# Reading a nanobody interface with a *Puia dinghuensis* protein

The target is a T9SS C-terminal target domain-containing protein from *Puia dinghuensis*, and the sequence here may cover just one domain. The site spans several beta strands and neighboring loops, mixing hydrophobic and charged side chains.

Target sequence: MVTVYPNPFYNTISVSAAETFTHLILTSEQGVALWAKEYPGGITNTQIPVSGLPQGLYYLTIDGVTFKLLKN

Starting nanobody (VHH): EVQLQASGGGFVQPGGSLRLSCAASGATSDAYISGWFRQAPGKEREFVSAILTILGVRHYYADSVKGRFTISRDNSKNTVYLQMNSLRAEDTATYYCAWGPGILPGSESGYWGQGTQVTVSS

Predicted starting complex, target first:
């Protein structure tokens, strides 16, 4: 189980999981990649600094699973 | 520390072509996204194109440049290119390249280069 919080988000997106994940891609509502990170050995917790993003909808894809997030 | 050198700007007539280059030096192992933004006088900086190199290679284009601009990246030279064809007056702007895990304002800090001026005019 991967948990992505908070939603709506402000300055950071937190990712917490019981199992390791290796690839994160944050995209705009239009599908443009805005931020991406790879952890080849896997990780269970990370934070994404996003304080400057405009208000709106974003998608975070973690190892092929996509989460819809709202920036306030 | 990553240093970016953008080049290839200039004056061109409508319908013409230019090729922008942005060479990165230094450590770039976490630069999964590279791309181009532009800013015209009196306007906000806007997205033009990007390449994502995680889980394969994906190319992104703003709607205003699709079909006319092509982004490419040469990893052996740590250089991203923007081939701009069928240029129009509205493409006139300072073009900025970026490298990093994030390249848009408000994402994780990327590395940004100095701009190169593109002017499309008769």

Numbering is sequential along each chain and follows no antibody scheme. Every structure here, and every gain or loss, is a computational estimate rather than a measurement.

In the starting model, the binder's CDR3 makes backbone hydrogen bonds to target L34 and A36. CDR1 lies along the same strand, CDR2 covers target H23 and I25, and framework residues F47 and Y60 rest on the loop around target V32. Each mutant is built on and compared with the reference, meaning the best design so far. Substitutions always refer to the binder.

## The central strand and its flanks

The first mutant is I33A/G106I/E108L. In CDR1, I33 lies against target A33 through A36, while in CDR3, G106 grazes target S51 and G52 and E108 has no lasting contact. The combination is computed to be unfavorable. It yields no reliable pose, so the cause is uncertain, though alanine may be too small to cover the strand.

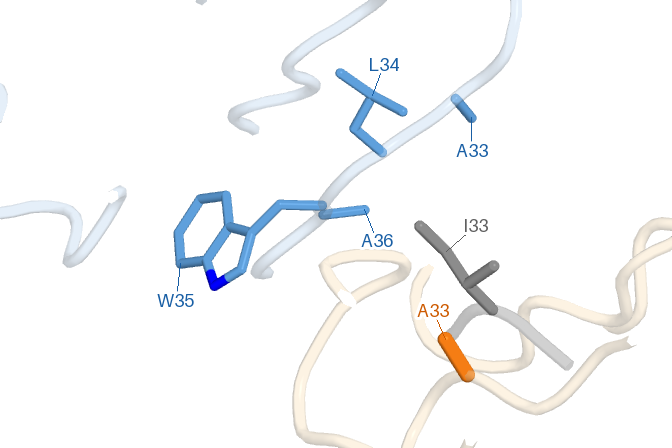
I33A beside target A33, L34, W35 and A36, with the old side chain gray, the new one orange and target residues blue. Only one of the repeated predictions is pictured each time, with dashes for its possible hydrogen bonds; the text counts only contacts that most of the models share.

I33L/L104D/G110A changes the same isoleucine, along with L104, which rests on target L34, and G110, which has no steady partner. This set is computed to be favorable and becomes the reference. L33 keeps target A33, L34 and W35 but gives up A36, D104 sits against target L53, and A110 stays unengaged. Leucine plausibly preserves the hydrophobic cover, but no one substitution can be credited.

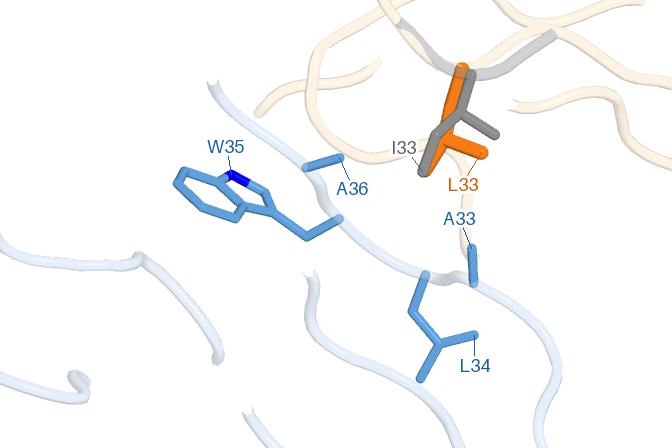
I33L with target A33 through A36.

R58F/S109F puts aromatic rings at two peripheral positions: R58 in CDR2 brushes target I25, and S109 in CDR3 brushes target W35 and P49. The pair is computed to be strongly unfavorable. No dependable complex emerges, and such light original contacts do little to explain why.

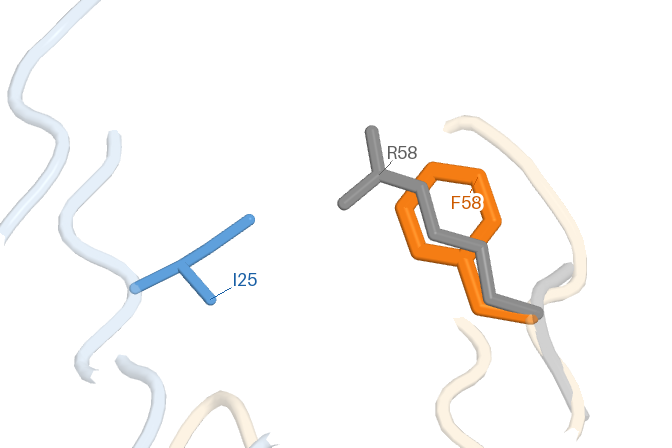
R58F near target I25, overlaid on the reference pose.

G102L/G106E/S109R enlarges three small CDR3 residues. G102 lightly touches target L34 and W35, G106 skims target G52, and S109 sits by target W35 and P49. The result is computed to be highly unfavorable, with no clear placement of the binder. The loop may need its small residues to bend or to approach the strand.

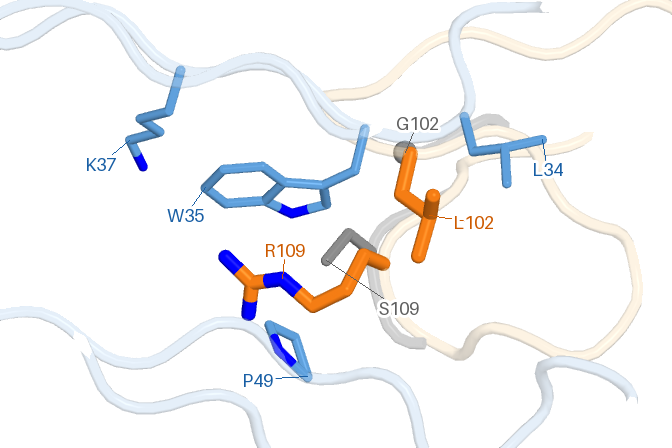
G102L and S109R on the reference pose, with target L34, W35, K37 and P49.

In L33V/L52Y/P101Y, all three positions make direct contacts. Binder L33 covers target A33 through W35, L52 meets target I25, and P101 leans on target W35 while its backbone hydrogen-bonds to that of target A36. This mutant is computed to be strongly unfavorable and has no trustworthy pose. Shortening one side chain while adding two bulky rings could spoil the fit in several places.

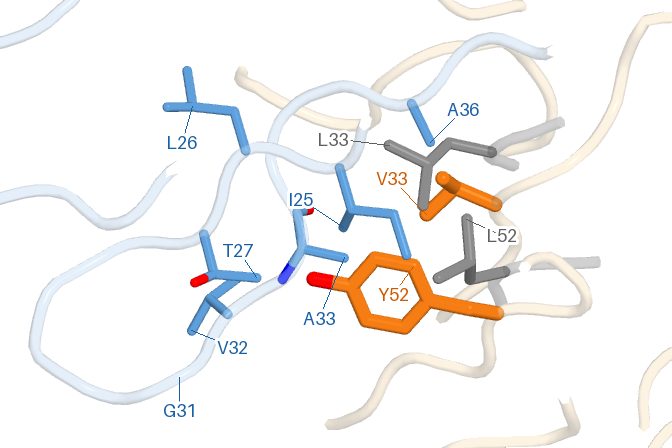
L52Y and L33V among target residues including I25, V32, A33 and A36.

## Charged side chains around the rim

D104R/E108R reverses two CDR3 charges, at D104, which contacts target L53, and at E108, which has no persistent contact. The reversal is computed to be very unfavorable, and the binding mode is unresolved. One possible reason is that the target loop around L53 offers no acidic partner for arginine.

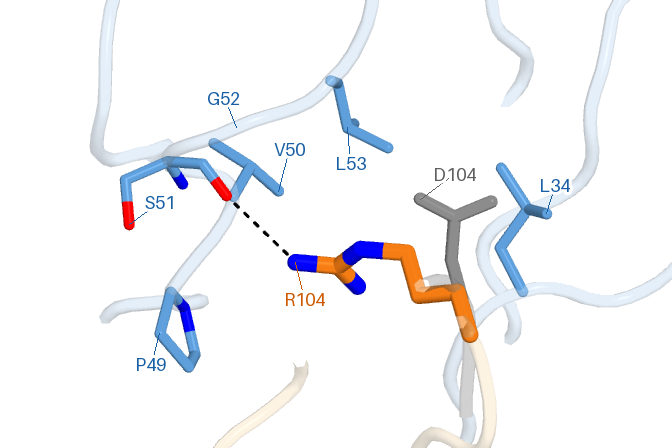
D104R beside target L34 and P49 through L53.

Y32R alone replaces a CDR1 tyrosine that lies across target A36, K37 and E38. It is computed to be favorable and is carried forward. R32 trades that packing for a salt bridge with target E38, while binder Y60 loses its contact with target G31. The gain belongs to this substitution, and charge pairing is the likely reason.

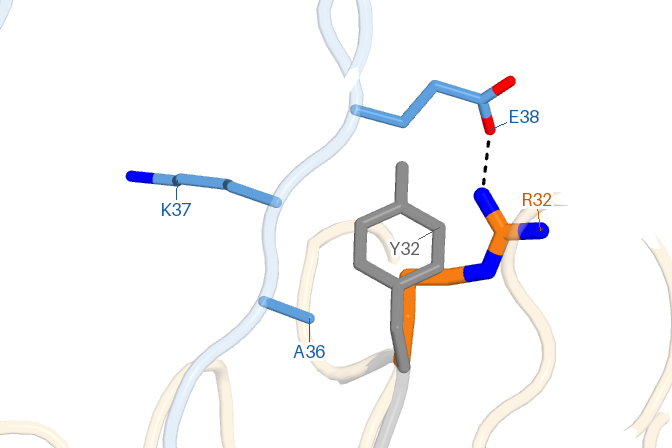
Y32R with target A36, K37 and E38.

## The H23 patch and the CDR3 backbone pairing

L55N/P105H alters L55 in CDR2, which rests against target H23, and P105 in CDR3, which only skims target G52. Together they are computed to be strongly unfavorable. Without a credible pose, lost hydrophobic contact and a changed loop shape both remain possible causes.

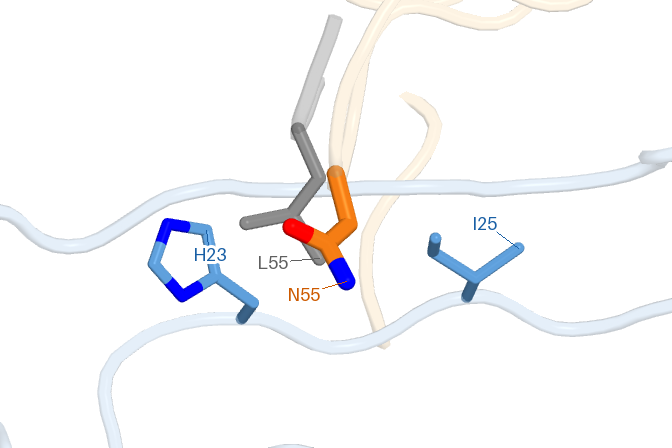
L55N superimposed on the reference pose, near target H23 and I25.

L55I/I103F/S109E revisits the leucine on target H23. It also changes I103, whose backbone pairs with target L34, and S109, at the fringe of target W35 and P49. The trio is computed to be markedly unfavorable and cannot be placed with confidence. Isoleucine branches closer to the backbone than leucine and might fit differently, but either companion could be responsible.

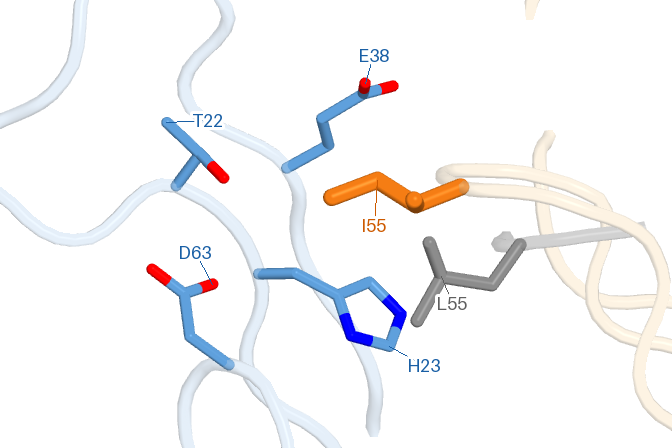
L55I with target T22, H23, E38 and D63.

P101V changes only the proline that contacts target W35 and pairs with the backbone of target A36. Valine is computed to be strongly unfavorable, leaving no well-defined complex. Hydrophobicity is evidently not enough here, and a beta-branched side chain may disturb the local backbone geometry.

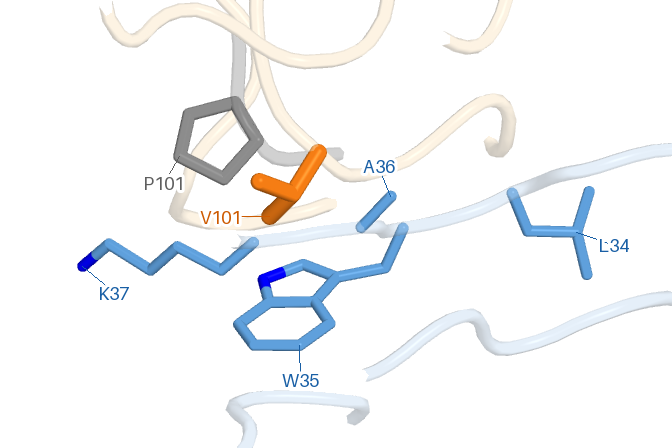
P101V laid onto the reference pose, beside target L34 through K37.

## The sheet face and the S51 loop

R32Y/I54F/D104Y restores tyrosine in place of the arginine paired with target E38. It also replaces I54, which touches target H23, A36, K37 and E38, and D104, which touches target L53. This mutant is computed to be favorable, so all three substitutions enter the reference.

F54 adds target I25 to its contacts. Y104 spreads over target L34, G52 and L53 and hydrogen-bonds to the backbone of target S51. Y32 merely rests on target E38, and binder D30 loses its packing and salt bridge with target K37. The wider aromatic coverage probably outweighs the lost charge pairs, although the contributions cannot be separated.

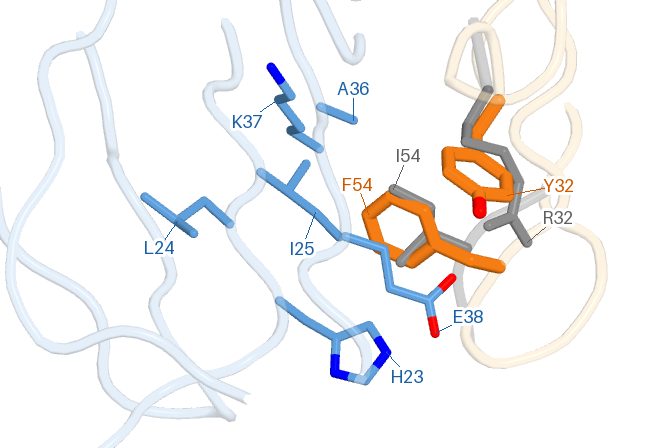
I54F and R32Y with target H23 through I25 and A36 through E38.

R58T/G102F/P105S affects residues with little direct contact: R58 grazes target I25, G102 grazes target L34 and W35, and P105 now has no stable partner. The effect is computed to be highly unfavorable. No reliable pose is available, but replacing both a glycine and a proline could reshape CDR3.

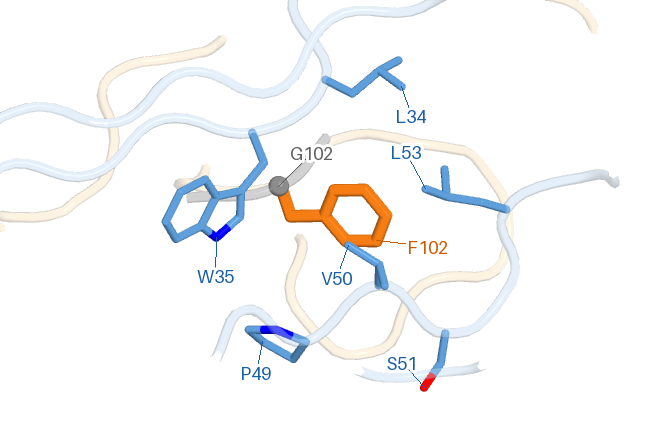
G102F near target L34, W35, P49 through S51, and L53.

Y32G/L52D/E108V replaces the tyrosine on target E38, the leucine on target I25, and a glutamate that now hydrogen-bonds to target S51. It is computed to be strongly unfavorable. G32 hardly reaches target A36, and V108 only brushes target P49 and S51. D52 gains a hydrogen bond to target H23, but binder F54 loses target I25. Binder Y60 shifts from target V32 to I25, and L33 picks up target A36. The new contacts apparently cannot repay the lost packing and the cost of a charge beside a hydrophobic patch.

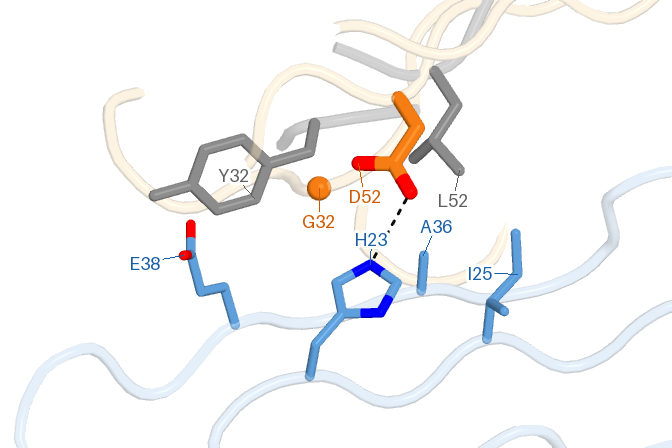
L52D and Y32G with target H23, I25, A36 and E38.

## Along W35, A36 and K37

P101G/I103L/S107N changes the proline on target W35 and A36, the isoleucine paired with target L34, and a serine just touching target S51. The mutant is computed to be very unfavorable. Both backbone hydrogen bonds survive, but G101 no longer packs against target W35. N107 skims target W35 and P49, and the Y104 hydrogen bond moves from the backbone of target S51 to that of P49. This suggests that backbone pairing needs side-chain support.

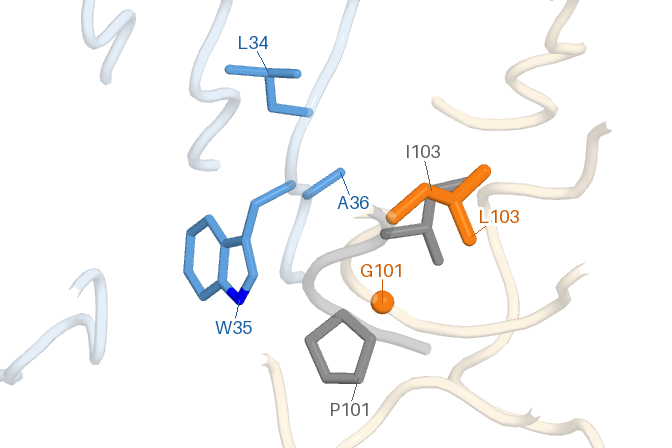
P101G and I103L along target L34, W35 and A36.

Y32R/P101D replaces the tyrosine resting on target E38 and the same proline at target W35 and A36. The pair is computed to be favorable and becomes the reference. R32 again forms its salt bridge with target E38. D101 retains the packing on target W35 and the backbone bond to A36, and adds packing and a salt bridge with target K37. Matching two adjacent charges is the likely benefit. Proline is therefore replaceable, though aspartate's own contribution is not isolated.

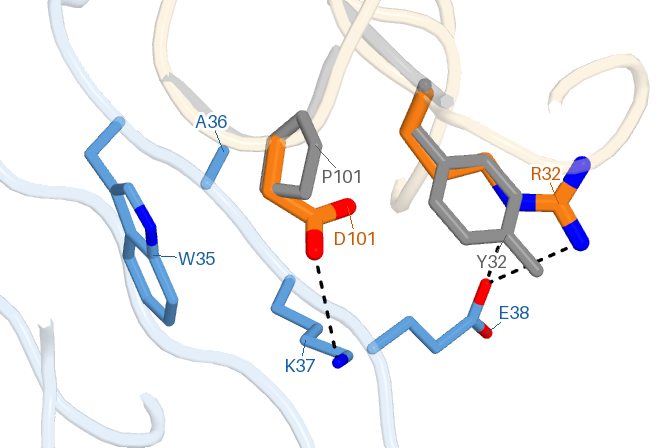
P101D and Y32R with target W35 through E38.

F54L/G102F/I103L changes the ring spanning target H23, I25 and A36 through E38, the glycine grazing target L34 and W35, and the isoleucine paired with target L34. It is computed to be strongly unfavorable. L54 loses target A36 and K37, while L103 keeps the backbone bond. F102 gains target W35 and L53, but Y104 loses target L34. The new ring may compete with Y104 while the smaller leucine leaves part of the sheet uncovered.

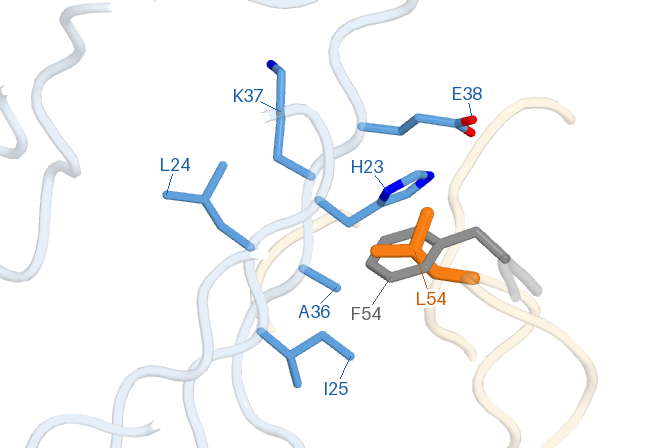
F54L with target H23 through I25 and A36 through E38.

## What this target wants

The best design overall carries Y32R/I33L/I54F/P101D/L104Y/G110A. It is computed to be far more favorable than the start, with a confidently predicted interface.

Final sequence: EVQLQASGGGFVQPGGSLRLSCAASGATSDARLSGWFRQAPGKEREFVSAILTFLGVRHYYADSVKGRFTISRDNSKNTVYLQMNSLRAEDTATYYCAWGDGIYPGSESAYWGQGTQVTVSS

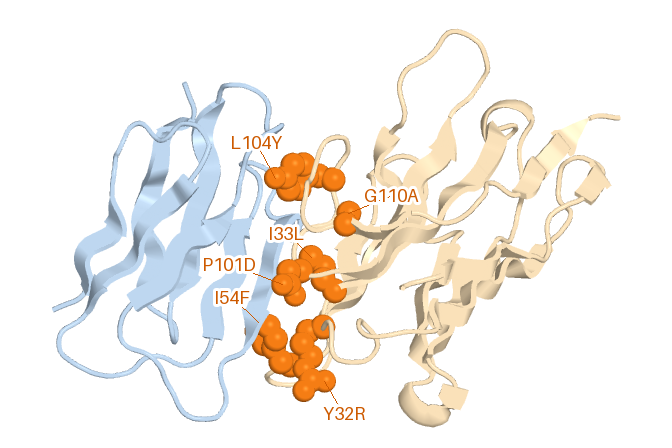
The whole final complex, with the target pale blue, the binder pale orange and side chains that differ from the start as orange spheres.

The predictions favor backbone pairing from binder positions 101 and 103 to target A36 and L34, surrounded by hydrophobic cover. Binder L33 lies on the central strand, L52, F54 and L55 cover the patch around target H23 and I25, and F47 and Y60 hold the target V32 loop. At binder 104 they favor an aromatic side chain that can also hydrogen-bond to the target S51 loop. They also favor complementary charges, with binder R32 facing target E38 and binder D101 facing target K37.

The predictions argue against valine at binder 101. More tentatively, since these substitutions come in combinations, they disfavor glycine or tyrosine there, bulk at 102, smaller residues at 33 or 54, aspartate or tyrosine at 52, changes to L55 or I103, and added arginines in CDR3.